# Mutating a minibinder against a bacterial thermonuclease family protein

The surface covered by the binder centered on one exposed helix of the target, a thermonuclease family protein from Pseudomonadota. Nonpolar side chains and a glutamine lined that helix, with glutamates and a lysine nearby. An 81-residue minibinder lay against it, using its first and third helices.

Target sequence: MLLFLSLPAFAAKGTIAGHCRVVDGDTIWVDASSGNTEVRLQGVAAPEDPREPGGKEATAYMRQICEGEQVRCELDGSKTRGREVGICHVEGNDIGAKVIAAGLARDCPRFSKGRYQNLEQSQARHLAFPGYCSPR

Starting binder sequence: SDQAYIDLFESSLAYINSLKMEAAAIAEASGEGSEEAKKADAEMKAKTERTLQVLAEKVSKTDSPKVKRKFAKMVRIVYSD

Structure prediction before any mutation:
């Protein structure tokens, strides 16, 4: 729906939009005339590209769904290694959810709080699971 | 509809990626130069090409610029370095 213009005041802070430029399966740049912002997808753990098995494939999938497209990210106000953290949508679809549902990334429950656990595929169990993703 | 094509491209890329991951896993287990690794690679490439041929035929039947753009993007990604 194109109604985001009707409610900018409710979501204005921490919301950015621009063209998606993919870094890897869980990290993108949002490129806008006002500036470029690197965003780590909240609660998504893609394998490291190129070192970990599946990393190149997760990157390729993210490029298909995001590269060069208009992306909108809701930032949560935290940072990791200088990057913003947020949930990003292309054409109304959560791109973190999509890469997980494709079996190319894992839910990271410590940070997703289980948001994507029902989307994680059985074949993704062979992908690396970072220690920081374990819930506490 | 355009969305049906787009959904098909995304699922097809996921399938192609799973083929690449499977072939890579066989090569890791069997050794990069082994006969098992060579056979798995050849099968992966054949299935990839067959998938793209089927998609190309389907895309030839639509005039949608968006569908054609997204298909071209998928092809570039499949063969990119």
């Amino acid at each position: 729906m194109l109604l985001f213009l009707s409610l900018p005041a409710f979501a204005a802070k921490g919301t950015i939009a621009g063209h998606c430029r993919v870094v890897d399966g869980d990290t993108i740049w949002v490129d806008a005339s006002s500036g470029n912002t690197e965003v780590r997808l909240q609660g998504v753990a893609a394998p490291e590209d190129p070192r970990e098995p599946g990393g190149k494939e997760a990157t390729a999938y993210m490029r298909q769904i995001c590269e060069g497209e208009q992306v909108r990210c809701e930032l949560d106000g935290s940072k990791t290694r200088g990057r913003e953290v947020g949930i990003c949508h292309v054409e109304g679809n959560d791109i973190g959810a999509k890469v997980i549902a494709a079996g190319l990334a894992r839910d990271c429950p410590r940070f997703s709080k289980g948001r994507y656990q029902n989307l994680e595929q059985s074949q993704a169990r062979h992908l690396a699971f970072p220690g920081y993703c374990s819930p506490r | 509809s355009d969305q049906a094509y787009i959904d098909l491209f995304e699922s097809s890329l996921a399938y192609i990626n799973s083929l690449k991951m499977e072939a890579a896993a066989i090569a890791e287990a069997s050794g990069e130069g082994s006969e098992e690794a060579k056979k798995a690679d050849a099968e992966m490439k054949a299935k990839t090409e067959r998938t793209l041929q089927v998609l190309a035929e389907k895309v030839s039947k639509t005039d949608s610029p968006k569908v054609k753009r997204k298909f071209a993007k998928m092809v570039r990604i499949v063969y990119s370095d």

All structures and effects on binding described here were computed, and none was tested experimentally. Each mutant was made from the running best, initially the starting binder, and compared with it.

## Asparagine 17 to lysine

Asn17, on the binder's first helix, packed against target Glu57 and hydrogen-bonded to its backbone. Within the binder, the change to lysine greatly decreased predicted affinity. No reliable bound arrangement emerged. Despite the nearby glutamate, a long, charged side chain may have been hard to accommodate against the target helix.

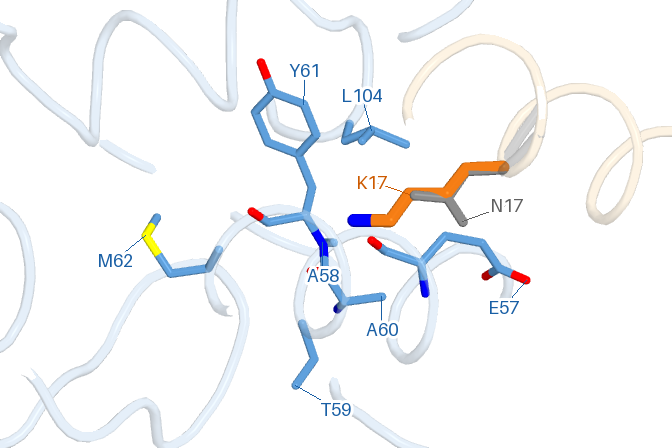
Asparagine 17 to lysine, overlaid on the earlier pose near target Glu57 and Tyr61, with the old side chain gray, the new one orange and target residues blue. In every panel, a dashed line is a polar contact in that particular model; the text follows the consensus of the predictions, so the two can differ.

## Lysine 73 to proline

Lys73, on the binder's third helix, hydrogen-bonded to the backbone of target Arg63, Gln64 and Glu67, packed against the latter two, and formed a salt bridge with Glu69. Proline here lowered predicted affinity sharply, leaving the binder's placement uncertain. It can donate none of those hydrogen bonds and probably also distorted the binder's helix.

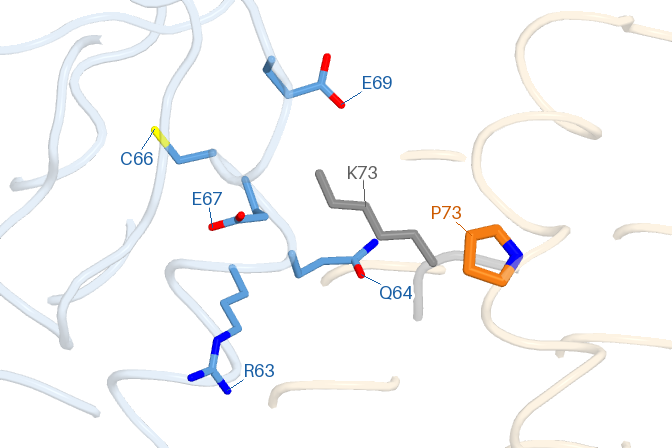
Lysine 73 to proline, overlaid on the earlier pose near target Arg63, Gln64, Glu67 and Glu69.

## Isoleucine 77 to glutamine

One helical turn further along, the binder's Ile77 rested on target Ala60, Arg63 and Gln64. With glutamine, predicted binding came out much weaker than for the running best. The complex could not be modeled with confidence. A polar amide was probably a poor substitute for a branched hydrocarbon covering these residues' nonpolar portions.

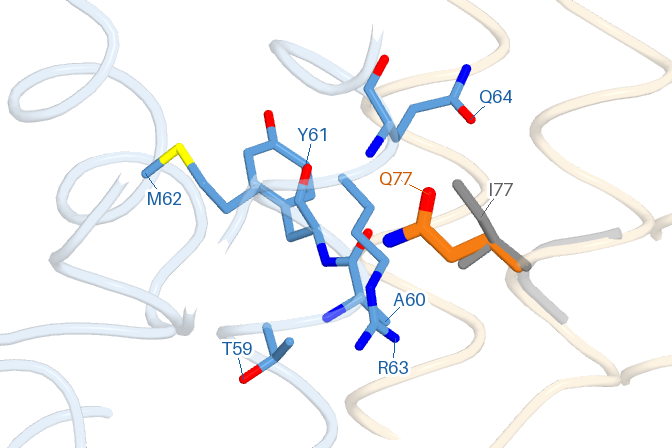
Isoleucine 77 to glutamine, overlaid on the earlier pose near target Ala60, Arg63 and Gln64.

## Glutamate 10 to tryptophan

Glu10, on the binder's first helix, packed against target Tyr61 and Ile65 and formed a salt bridge with Lys98. Relative to the running best, tryptophan made a poorer predicted binder, with no dependable docking position. Its rigid double ring may have been too bulky to compensate for the lost charge pair.

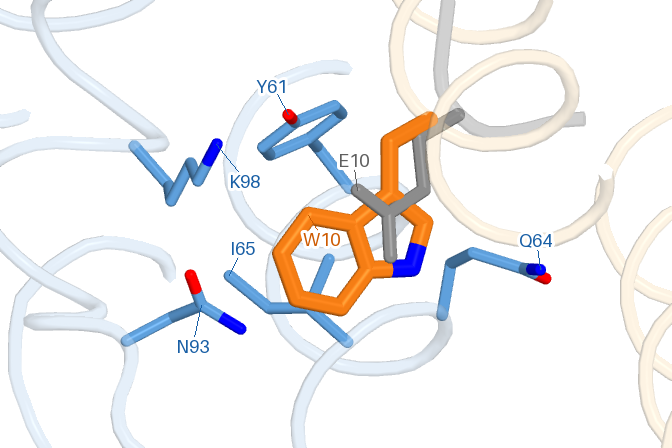
Glutamate 10 to tryptophan, near target Tyr61, Ile65 and Lys98.

## Lysine 70 to arginine

Lys70, on the binder's third helix, formed a salt bridge with target Glu69. For the arginine mutant, predicted affinity rose. Arg70 kept the salt bridge and also packed against Glu69, plausibly because its flat guanidinium group offered more surface with the same charge. This mutant became the running best.

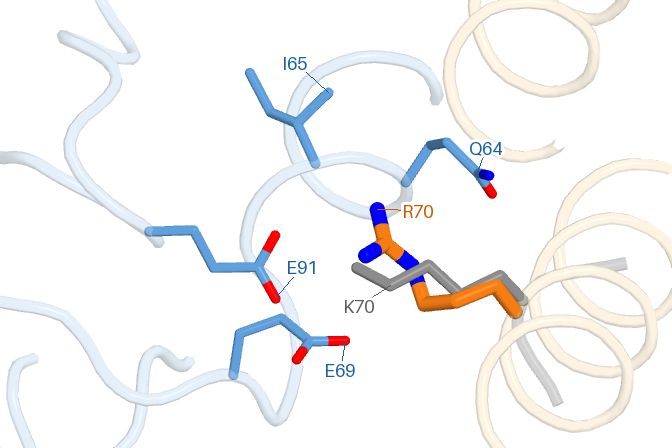
Lysine 70 to arginine, near target Gln64, Glu69 and Glu91.

## Methionine 74 to leucine and isoleucine 77 to glutamate

On the binder's third helix, Met74 touched target Gln64, while Ile77 covered Ala60, Arg63 and Gln64. Together, the two mutations greatly decreased predicted affinity, and no convincing complex formed in the model. A charge at position 77 was a reasonable suspect, given the glutamine result, but neither mutation was tried alone.

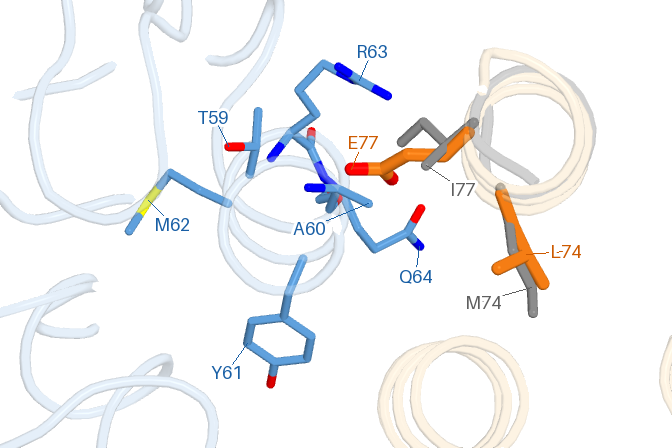
Methionine 74 to leucine and isoleucine 77 to glutamate, overlaid on the earlier pose near target Ala60, Arg63 and Gln64.

## Lysine 66 to tyrosine

Lys66, on the binder's third helix, formed a salt bridge with Glu91 in a target loop. Tyrosine here lowered predicted affinity. It still hydrogen-bonded to Glu91, but a neutral hydroxyl probably could not replace the attraction between opposite charges.

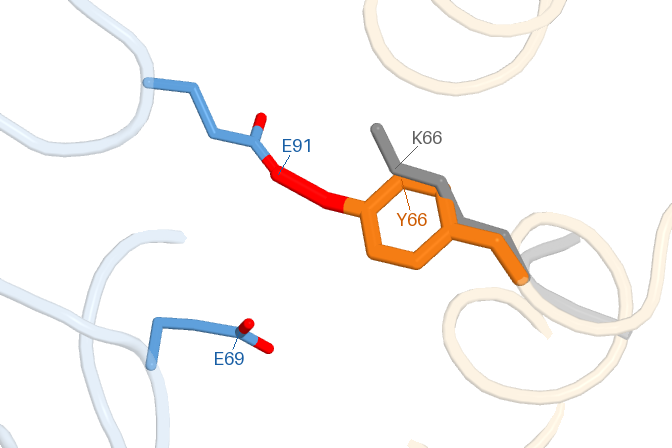
Lysine 66 to tyrosine, near target Glu69 and Glu91.

## Glutamate 10 to tyrosine

The binder's Glu10 still lay against target Tyr61 and Ile65, paired with Lys98. With tyrosine, predicted binding came out much stronger, and this mutant became the running best.

Tyr10 packed against target Ile65, Asn93 and Lys98, and its backbone hydrogen-bonded to Tyr61. Elsewhere, binder Ala14 reached target Ala102, binder Asn17 left Glu57 for Tyr61 and Gln64, and binder Lys73 lost its hydrogen bond to the Gln64 backbone. A single ring may have fitted where tryptophan could not, although the wider rearrangement may also have contributed.

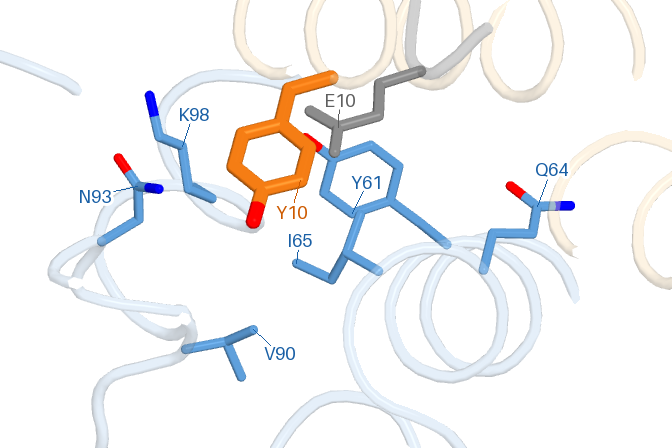
Glutamate 10 to tyrosine, near target Tyr61, Ile65, Asn93 and Lys98.

## Asparagine 17 to aspartate

The binder's Asn17 now packed against target Tyr61 and Leu104 and hydrogen-bonded to Gln64. Relative to the running best, aspartate made a far poorer predicted binder, whose position on the target was unresolved. The shape had hardly changed, so the likely cost was a negative charge among nonpolar groups and close to target Glu57.

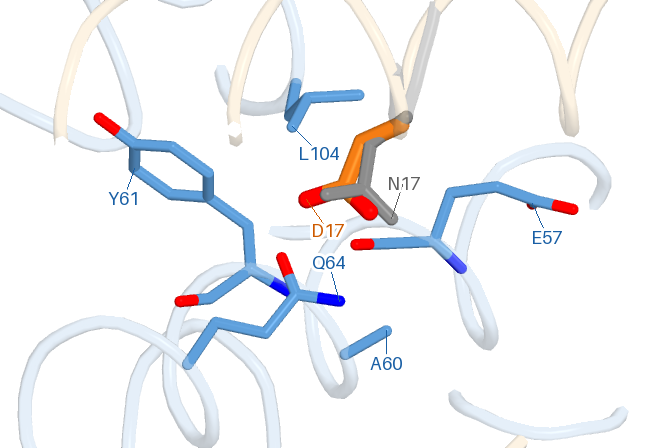
Asparagine 17 to aspartate, overlaid on the earlier pose near target Glu57, Tyr61, Gln64 and Leu104.

## Asparagine 17 to leucine

The same binder asparagine, touching target Tyr61, Gln64 and Leu104, was next replaced by leucine. For this mutant, predicted affinity rose, making it the running best.

Leu17 packed against target Glu57, Ala60 and Tyr61. Binder Lys73 gained hydrogen bonds to the Arg63 and Gln64 backbone, and binder Tyr10 met Gln64, while contacts with target Asn93, Ala102 and Leu104 were lost. Since both charged substitutions had fared badly, this site appeared to favor nonpolar packing.

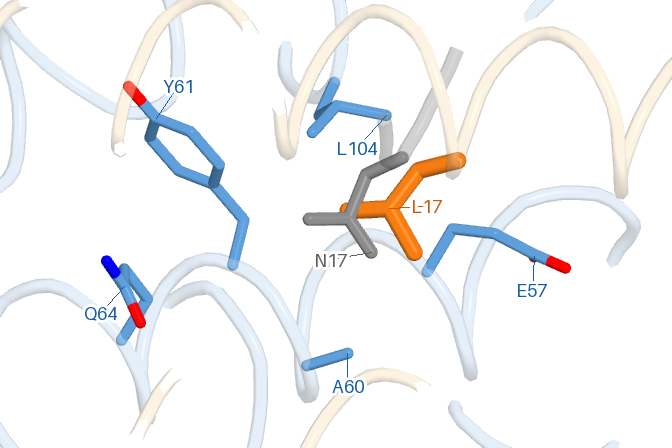
Asparagine 17 to leucine, near target Glu57, Ala60 and Tyr61.

## Tyrosine 10 to phenylalanine

The binder's Tyr10 now rested on target Gln64 and Ile65. The change to phenylalanine left predicted affinity essentially unaltered, and was not kept. Phe10 retained both contacts and also touched target Lys98, suggesting that tyrosine's hydroxyl contributed little.

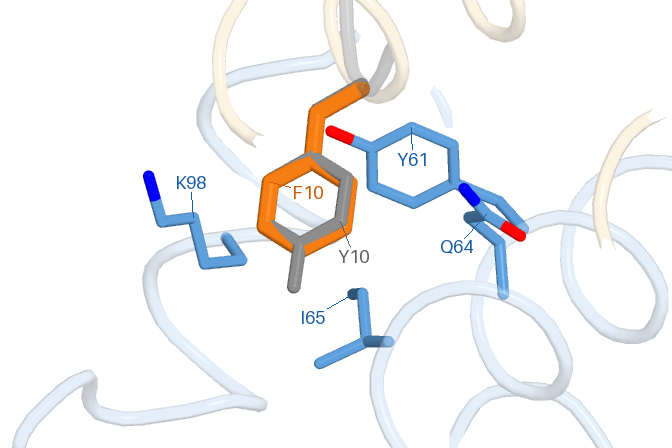
Tyrosine 10 to phenylalanine, near target Gln64, Ile65 and Lys98.

## Lysine 39 to alanine

Lys39, on the binder's second helix, had no lasting contact with the target. Alanine here kept predicted affinity about the same, and the running best stood. Ala39 made no steady contact either, as expected away from the interface.

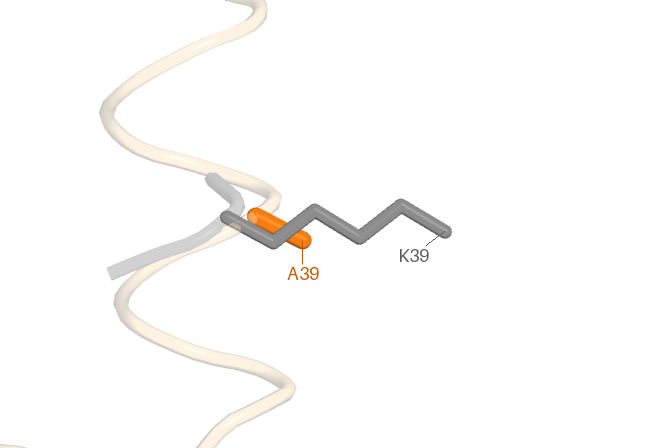
Lysine 39 to alanine, with no target residue close enough to draw.

## Lysine 73 to asparagine

The binder's Lys73 hydrogen-bonded to the backbone of target Arg63, Gln64 and Glu67 and paired with Glu69. With asparagine, predicted binding came out weaker. Asn73 held no steady contact, and binder Arg70 lost a salt bridge it had been making with target Glu91. Asparagine can donate hydrogen bonds, but it is uncharged and was probably too short.

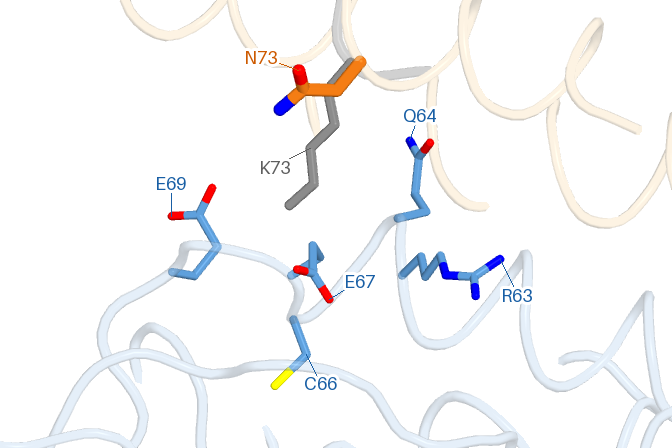
Lysine 73 to asparagine, near target Arg63, Gln64, Glu67 and Glu69.

## Aspartate 7 to glutamate

Asp7, on the binder's first helix, only grazed target Lys98. Relative to the running best, glutamate made a roughly equivalent predicted binder and was not carried forward. The longer side chain did form a salt bridge with Lys98, but competition from water may have left that pair worth little.

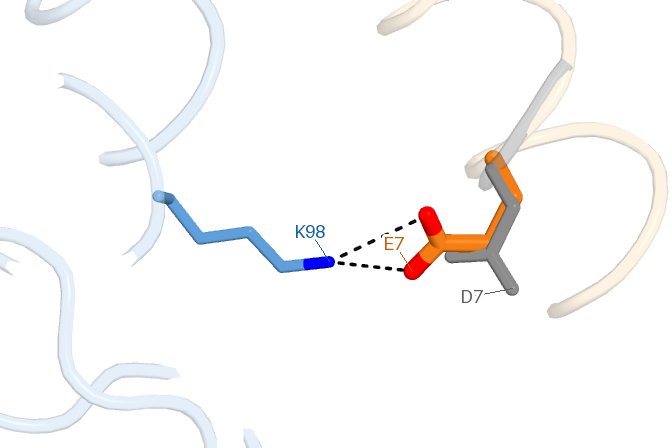
Aspartate 7 to glutamate, near target Lys98.

## Tyrosine 10 to lysine and lysine 73 to leucine

Binder Tyr10 packed against target Gln64 and Ile65, while binder Lys73 engaged the target backbone and Glu69. For the double mutant, predicted affinity fell steeply, and no trustworthy bound structure emerged. Lys10 may have repelled target Lys98, and Leu73 lacked lysine's hydrogen-bonding tip, but their effects could not be separated.

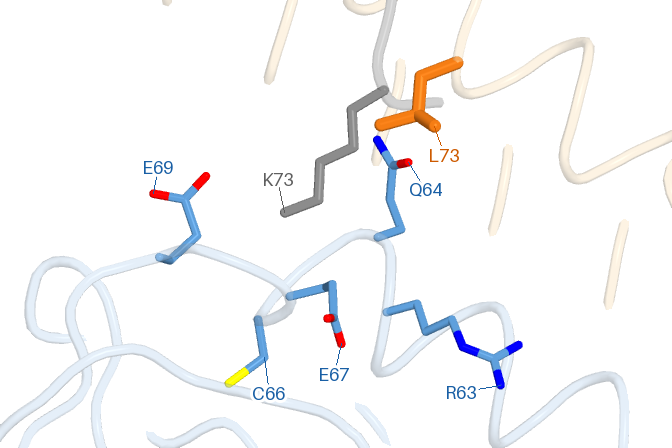
The lysine 73 to leucine mutation, near target Arg63, Gln64, Glu67 and Glu69.

## Isoleucine 77 to threonine

The binder's Ile77 still spanned target Ala60, Arg63 and Gln64. The change to threonine decreased predicted affinity. Thr77 touched only Ala60, and binder Arg70 lost a hydrogen bond to the Gln64 backbone. Threonine shares isoleucine's branching but is smaller and more polar, which again suggested a need for hydrophobic bulk.

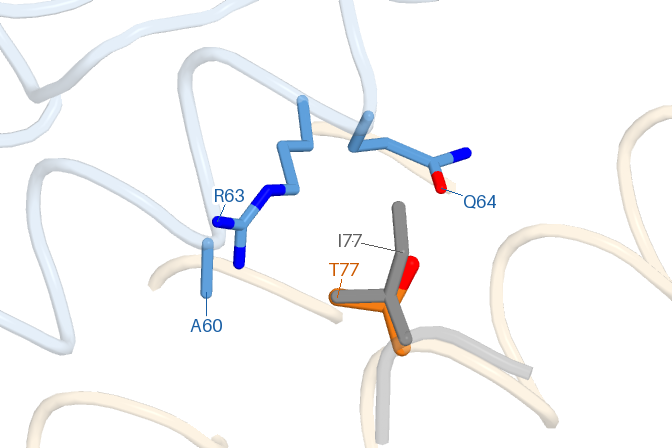
Isoleucine 77 to threonine, near target Ala60, Arg63 and Gln64.

## Tyrosine 10 to methionine

Binder Tyr10, lying on target Gln64 and Ile65, was next changed to methionine. This kept predicted affinity about level, and tyrosine stayed. Met10 packed against both residues and target Tyr61. Binder Arg70 gained a backbone hydrogen bond to Gln64 but lost its Glu91 salt bridge, and binder Met74 stopped packing against Gln64. An aromatic ring was apparently dispensable here.

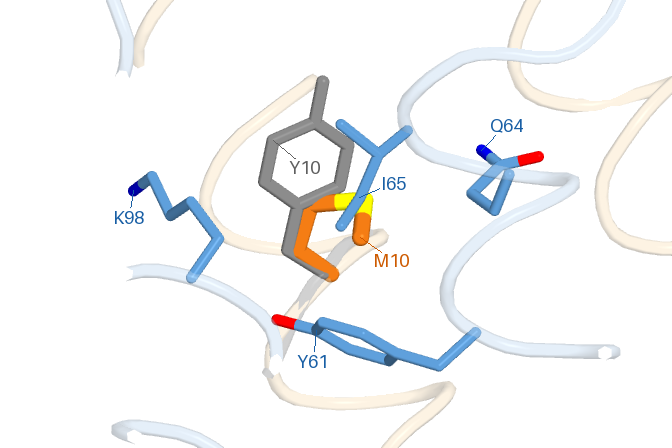
Tyrosine 10 to methionine, near target Tyr61, Gln64 and Ile65.

## Tyrosine 10 to glutamate and lysine 39 to alanine

Binder Tyr10 touched target Gln64 and Ile65, whereas binder Lys39 lay away from the interface. With both mutations, predicted binding came out stronger, and this mutant became the running best.

Glu10 regained its packing against target Tyr61 and Ile65 and its salt bridge with Lys98. Binder Ala14 met Tyr61, while binder Arg70 lost target Glu91 and binder Met74 lost its packing against Gln64. Ala39 made no steady contact and had been neutral alone, which pointed to Glu10, though a joint effect remained possible. The contacts did not explain why tyrosine had won earlier. Perhaps Leu17, introduced since then, had changed what suited position 10.

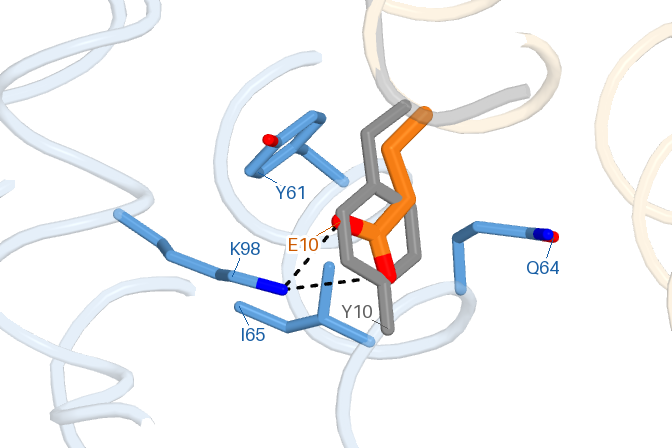
Tyrosine 10 to glutamate, near target Tyr61, Ile65 and Lys98.

## Lysine 73 to tyrosine

The binder's Lys73 retained its hydrogen bonds to the target backbone, its packing against Gln64 and Glu67, and its salt bridge with Glu69. Relative to the running best, tyrosine made a poorer predicted binder. Tyr73 kept the packing but none of the polar interactions. Binder Arg70 stopped packing against Glu69, and binder Met74 exchanged a backbone hydrogen bond to Gln64 for packing. Bulk alone apparently could not replace lysine's charged tip.

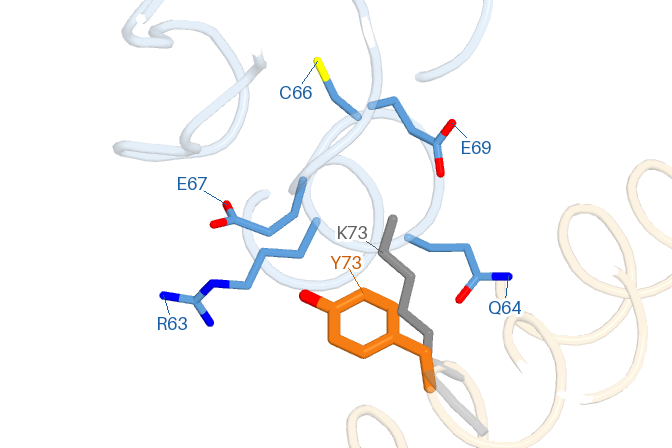
Lysine 73 to tyrosine, near target Gln64, Glu67 and Glu69.

## What this target wants from a binder

The best design carried asparagine 17 to leucine, lysine 39 to alanine and lysine 70 to arginine, with position 10 back at glutamate. It was predicted to bind far better than the starting binder, through a confidently modeled interface.

Final binder sequence: SDQAYIDLFESSLAYILSLKMEAAAIAEASGEGSEEAKAADAEMKAKTERTLQVLAEKVSKTDSPKVKRRFAKMVRIVYSD

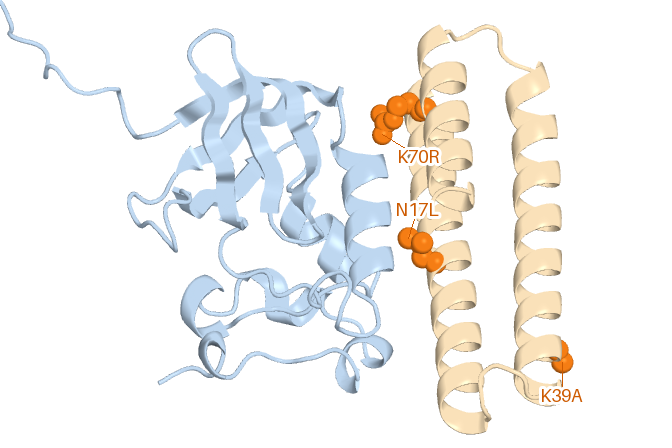
The final complex, with the target pale blue, the binder pale orange and side chains that differ from the start shown as orange spheres.

The predictions favored nonpolar side chains along the target helix: leucine at binder position 17 against Glu57, Ala60 and Tyr61, and isoleucine at 77 against Ala60, Arg63 and Gln64. Binder Leu13, Ala14 and Met21 extended the packing but were never varied.

Toward the helix's end and the acidic residues beyond, they favored long, positive side chains. Binder Lys73 engaged the target backbone and Glu69, and no replacement tried matched it. Binder Arg70 and the untested Arg69 also paired with target Glu69, and binder Lys66 with Glu91.

Binder position 10 was more tolerant and apparently depended on context. Tyrosine, phenylalanine and methionine were comparable, while glutamate, packing against target Tyr61 and Ile65 and pairing with Lys98, served in the best design. The predictions argued against tryptophan at 10, either charge at 17, polar residues at 77, and giving up the positive charge at 66 or 73.